# Fitting a nanobody to a RelE/ParE family toxin

The target is a type II toxin-antitoxin system RelE/ParE family toxin from the Terrabacteria group.

Target sequence: MYEIIFYDTADGKCPVQDFLDSLDSKFLAKTLRTIDLLETNGPLLREPYSKPLENGIFELRTKHGSDINRVFYFFIIGQKIILTNGIIKKTNKTPKSAIDLAKKYKTDYEWRHRNEQL

Starting nanobody, numbered sequentially rather than by an antibody scheme: QVQLVESGGGLVQAGASLRLSCAASGSGLSFPINVMGWYRQAPGKQRELVAAISNSRGRTNYADSVKGRFTISRDRAKNMVYLQMNSLKPEDTAVYYCNFAGLNRFFLDDSWGQGTQVTVSS

All structures and binding outcomes here come from prediction, not measurement.

## CDR2 and CDR3 at the target's surface

The R59K/F106R/F107Y variant looks, in prediction, like a better binder than the starting nanobody, which has no reliable placement on the target. The binder's Lys59, in CDR2, hydrogen-bonds through its backbone to target Ser25. In CDR3, Arg106 forms a salt bridge with target Glu3, despite the nearby positive charge of target Lys80, while Tyr107 finds no lasting partner. The charge pair plausibly helps, but the three replacements cannot be separated. This variant becomes the template, the best design so far, on which further replacements are made.

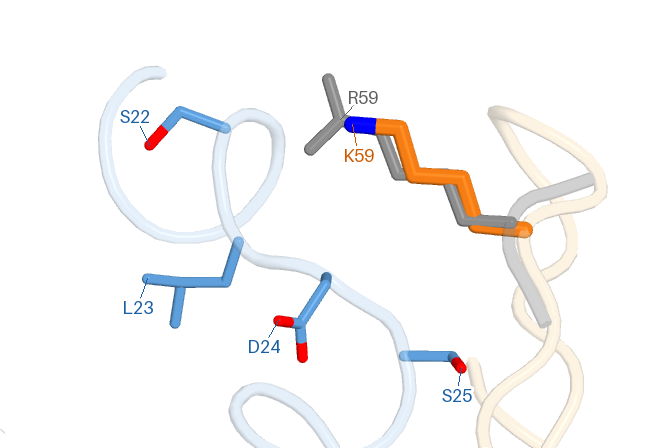
R59K beside target Ser22, Leu23, Asp24 and Ser25, with the old side chain gray, the new one orange and the target's residues blue. Throughout, dashed lines are the polar contacts of just the one model drawn; the text counts only contacts that most of the models share.

The predicted outcome of N61F/L103Q for engaging the target is a loss. In the template, Asn61 hydrogen-bonds with target Ser25 and Lys26, and the binder's Leu103 rests against target Phe6 and Leu32. Phenylalanine lacks asparagine's polar group, and glutamine brings one into a greasy patch. Either could explain why the variant has no clear binding position.

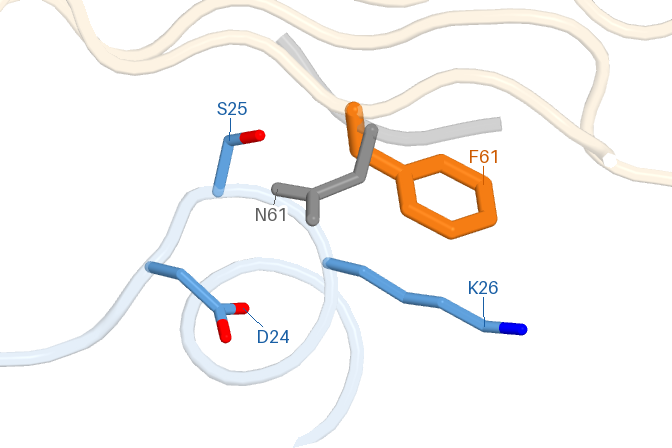
N61F near target Asp24, Ser25 and Lys26.

## CDR1 at the helices, CDR3 at the strand

For P32S/I33N/R106Y, the prediction is a large loss of affinity. The template's Pro32 only grazes target Gln17, but its Ile33 nestles among target Gln17, Leu20, Asp21 and Leu28. Asparagine is probably a poor match for those leucines, and tyrosine at 106 cannot keep the salt bridge. No dependable complex emerges.

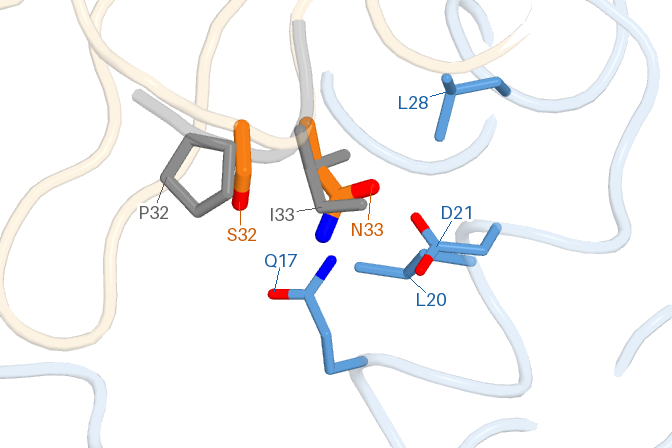
I33N and P32S with target Gln17, Leu20, Asp21 and Leu28.

According to the prediction, V35I/L103R/N104D makes the binder far worse at holding the target. The template's Val35 fits against target Ser25, Leu28 and Ala29, where isoleucine may be crowded. Arginine at 103 brings a charge to a hydrophobic patch, while the binder's Asn104 has only a faint contact with target Phe6 to lose. The variant cannot be placed with confidence, and the blame cannot be assigned to one replacement.

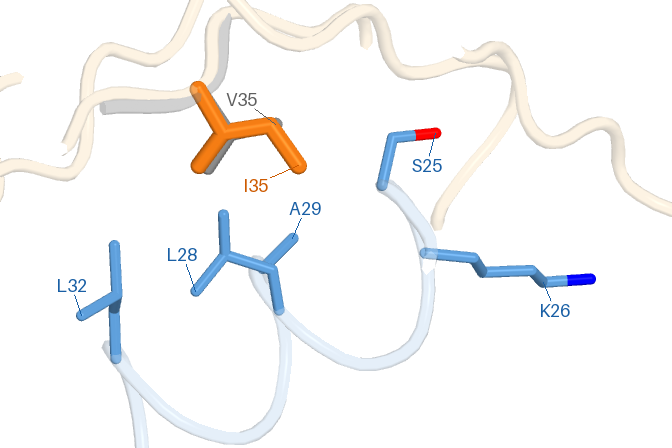
V35I laid onto the template's pose, with target Ser25, Lys26, Leu28, Ala29 and Leu32.

Here's what R106L/Y107V does to this binder: it sharply lowers predicted affinity. Leucine cannot reproduce the template's salt bridge from Arg106 to target Glu3, and the binding position becomes uncertain. Since the template's Tyr107 has no consistent contact, the missing arginine is the likelier cause, though that is an inference.

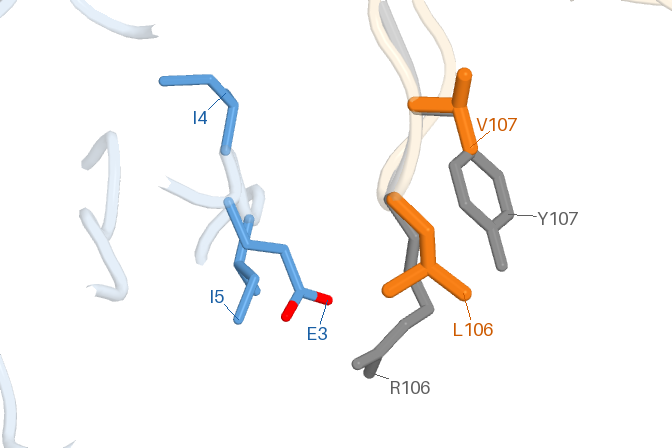
R106L and Y107V beside target Glu3, Ile4 and Ile5.

## Along the target helix from Ser25 to Glu39

Carrying A52L/A101L, the nanobody is predicted to be a stronger binder than the template. The binder's Ala52 touches only target Ser25. Leu52 gives up a backbone hydrogen bond there but lies against both Ser25 and Lys26. Likewise, the binder's Ala101 reaches only target Leu32, whereas Leu101 spans Ala29, Leu32 and Arg33.

The longer side chains appear to fill space along the helix, where even lysine and arginine offer hydrocarbon stems to lean on. Although the binder's Val35 loses touch with target Ser25, both leucines join the template.

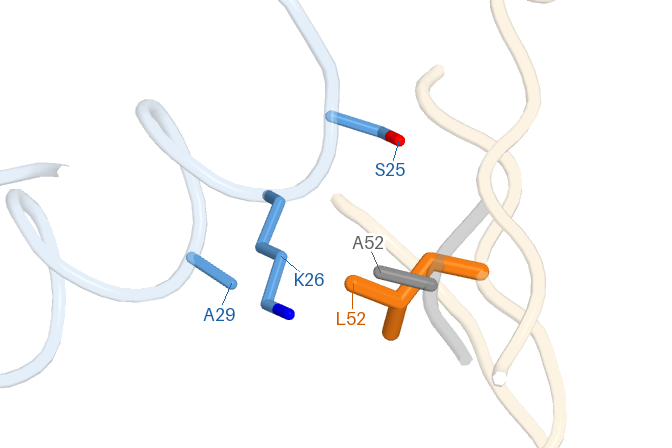
A52L with target Ser25, Lys26 and Ala29.

The modelled S56Q/L101Y/R106K/L108V variant looks like a much worse binder than the template. It has no settled placement. Tyrosine may be too bulky for Leu101's seat on the helix, and lysine may pair with target Glu3 less well than arginine. The template's Leu108 sits on target Leu32 and Asp36, and its Ser56 just brushes target Asp21, so several contacts are at stake together.

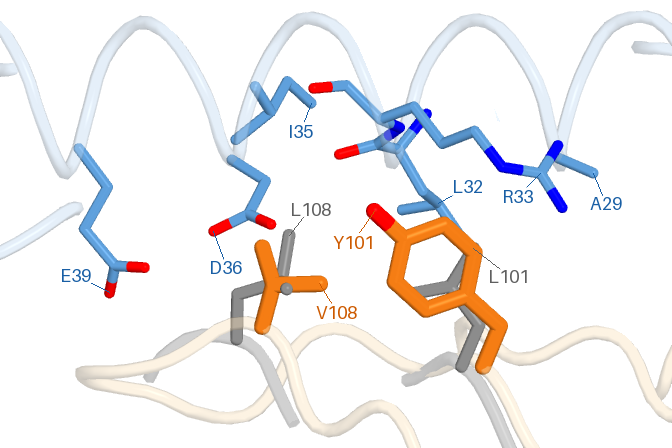
L101Y and L108V along target Ala29, Leu32, Arg33, Ile35, Asp36 and Glu39.

For target engagement, the computed outcome of Y107F/L108H is a large loss. Phenylalanine removes the hydroxyl from the binder's Tyr107, which only skims target Ile4 and Glu39. Histidine puts a flat, polar ring where the binder's Leu108 meets target Leu32 and Asp36. The latter seems the bigger disturbance, but there is no trustworthy complex to check.

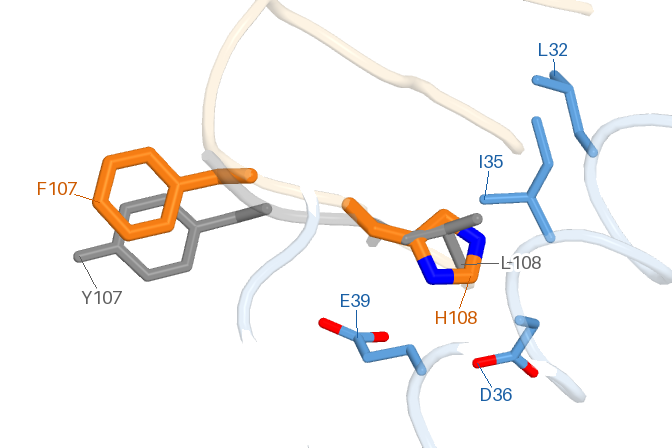
L108H and Y107F near target Leu32, Ile35, Asp36 and Glu39.

With L52A/N104R/R106Y/L108V, the predicted result is a steep drop in affinity. Alanine shortens the binder's reach toward target Lys26, and tyrosine removes the charge that pairs with target Glu3. The new arginine at 104, a position at the fringe of target Phe6, evidently does not compensate. With the binding position unresolved, valine's part is unclear.

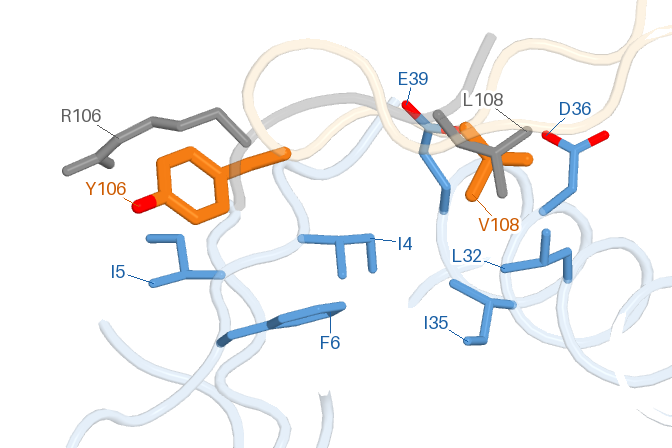
L108V and R106Y with target Ile4, Phe6, Leu32, Ile35, Asp36 and Glu39.

According to the prediction, L108V alone makes the binder better at holding the target. Where Leu108 lies on target Leu32 and Asp36, Val108 meets target Ile35 and Asp36, and its backbone hydrogen-bonds to target Glu39. The binder's Arg106 also settles against target Glu3, while its Arg105 leaves target Cys14.

The shorter side chain may let the loop sit closer. Val108 enters the template, and the two earlier losses that include it probably stem from the accompanying replacements.

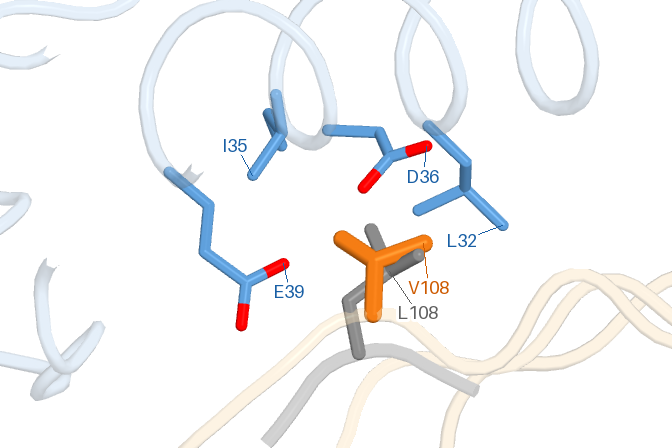
L108V with target Leu32, Ile35, Asp36 and Glu39.

## The loop edges and the target's first strand

Here's what S54A does: it leaves predicted affinity about the same. Serine and alanine both rest against target Ser25, suggesting that the binder's hydroxyl adds little. The template keeps Ser54.

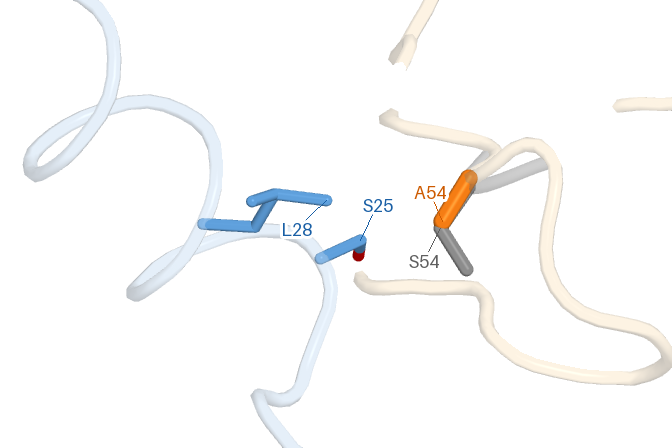
S54A beside target Ser25 and Leu28.

Carrying F31S/G58D, the nanobody is expected to bind more strongly than the template. Neither position holds a contact with the target before or after. Elsewhere, the binder's Leu103 trades target Ile35 for Ile4, but the contacts do not really explain the gain. Both replacements carry forward.

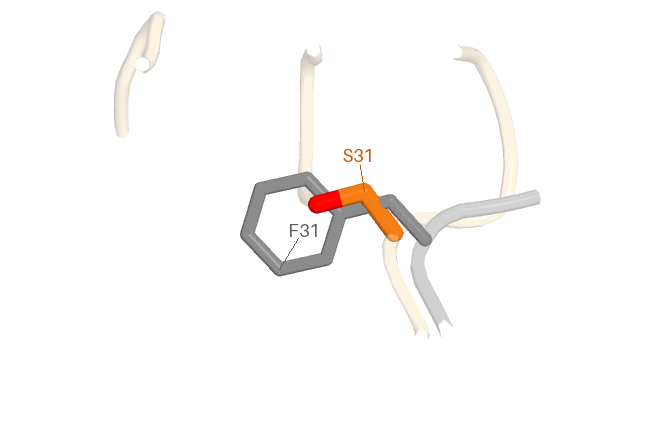
F31S, with no target residue close enough to draw.

The L52A/N104Q/R106D/D109I variant looks, as modelled, like a far worse binder than the template. Asp106 keeps the backbone hydrogen bond that the template's Arg106 makes with target Ile4, but it sets a negative charge beside target Glu3. The binder's Ala52 regains its hydrogen bond to target Ser25 and loses target Lys26, while its Gln104 and Ile109 have no stable partners. Charge repulsion and reduced helix coverage are both plausible causes.

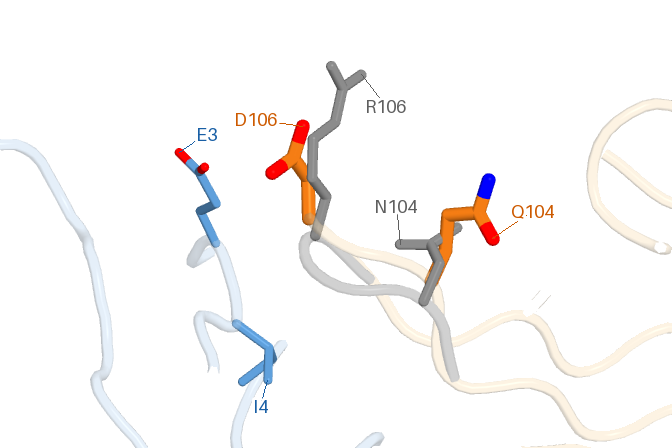
R106D and N104Q near target Glu3 and Ile4.

The predicted outcome of S54A/S56A/R57G/L103Y for engaging the target is an improvement. The binder's Tyr103 keeps leucine's contacts with target Ile4 and Phe6, gives up Leu32, and adds a hydrogen bond to the Ile4 backbone. A ring tipped with a hydroxyl suits a strand that offers both greasy side chains and polar backbone.

In CDR2, Ala54 and Ala56 make much the same contacts as the serines. Gly57 loses arginine's hydrogen bond to the backbone of target Asp21, but the binder's Lys59 now bonds to the backbones of target Asp21 and Leu23. Elsewhere, the binder's Tyr107 gains target Glu3, its Ile33 leaves target Leu28, and its Arg105 loses target Phe6 and a salt bridge with Asp8. All four replacements enter the template, with none taking sole credit.

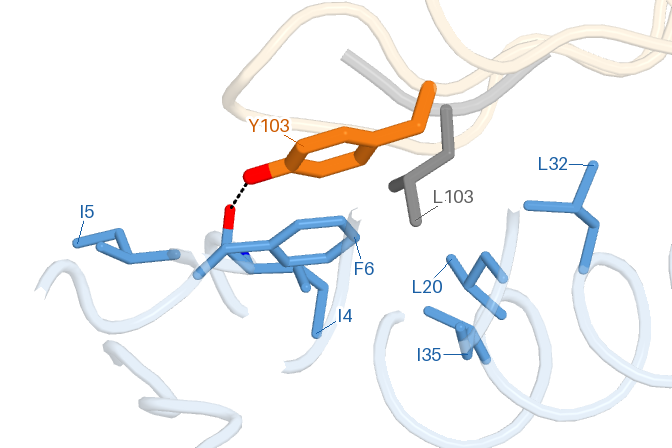
L103Y among target Ile4, Ile5, Phe6, Leu20, Leu32 and Ile35.

## CDR3 and CDR1 over the helices

For L101A, the prediction is a large loss of affinity. Alanine retains target Leu32 but no longer reaches Ala29 or Arg33. The binder's Ile33 shifts from target Leu32 to Leu28 and its Val108 picks up Leu32, without making up the difference. This single replacement shows that Leu101 matters in its own right, probably by covering more of the helix.

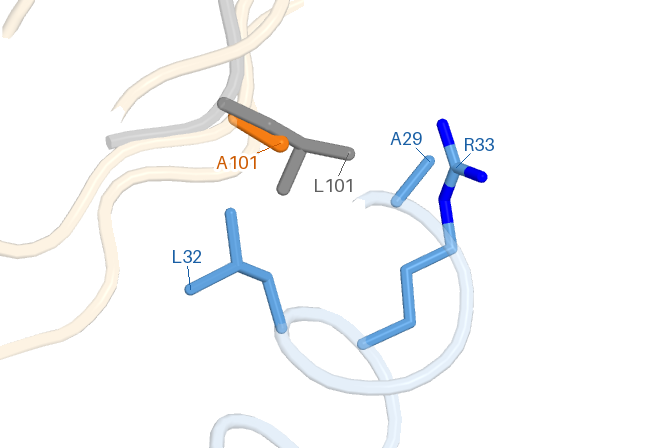
L101A with target Ala29, Leu32 and Arg33.

According to the prediction, P32V makes the binder neither clearly better nor worse at holding the target. The template's Pro32 lightly touches target Gln17 and Asp21, whereas valine leans on Gln17 and adds a backbone hydrogen bond to it. The binder's Ile33 again swaps target Leu32 for Leu28. The extra bond brings no evident net benefit, and Pro32 stays.

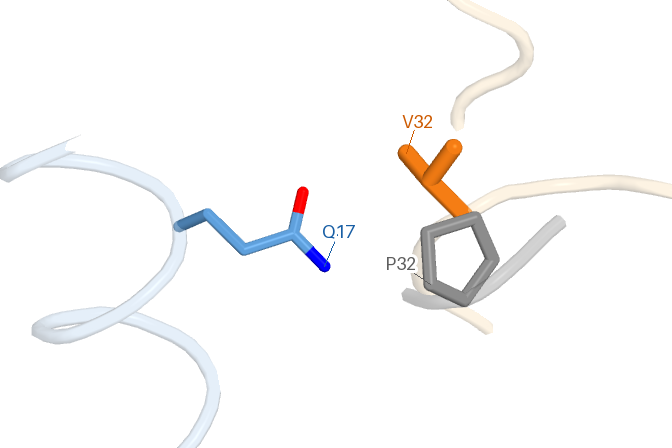
P32V beside target Gln17.

## The whole interface

The best design overall is the template completed by S54A/S56A/R57G/L103Y. It is predicted to bind far better than the start, with a confidently modelled interface.

Final sequence: QVQLVESGGGLVQAGASLRLSCAASGSGLSSPINVMGWYRQAPGKQRELVALIANAGDKTNYADSVKGRFTISRDRAKNMVYLQMNSLKPEDTAVYYCNFLGYNRRYVDDSWGQGTQVTVSS

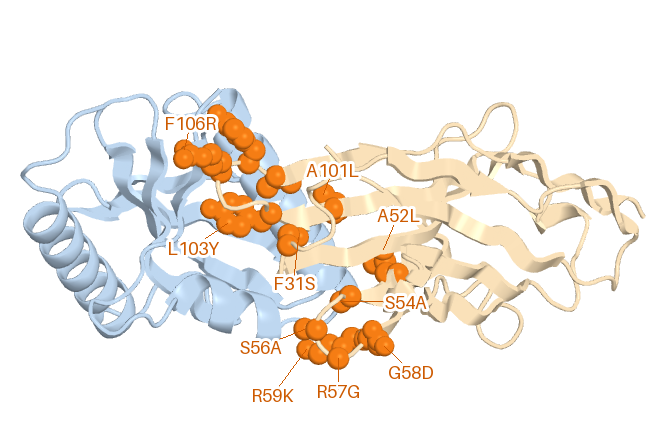
The final complex, with the target pale blue, the binder pale orange and side chains that differ from the start as orange spheres.

Along the target helix from Ser25 to Glu39, the predictions favor aliphatic side chains of suitable size. The clearest cases are the binder's Leu101, where alanine appears too small, and Val108, which outdoes leucine. Its Leu52 and Val35 extend that surface, and its Ile33 links target Leu32 to Gln17 and Leu20. From the framework, Tyr39 hydrogen-bonds to target Arg33, and Leu49 joins CDR2's Asn61 against target Lys26.

At the target's first strand, the predictions favor a binder arginine at 106 opposite Glu3 and a tyrosine at 103 that both packs and hydrogen-bonds. In CDR2, they favor Lys59 reaching the target backbone, with small residues at 56 and 57. These preferences all come from combined replacements.

With the same caveat, the predictions argue against giving up binder Arg106 or putting an acid there, against asparagine at 33, glutamine or arginine at 103, and against rings at 61, 101 or 108.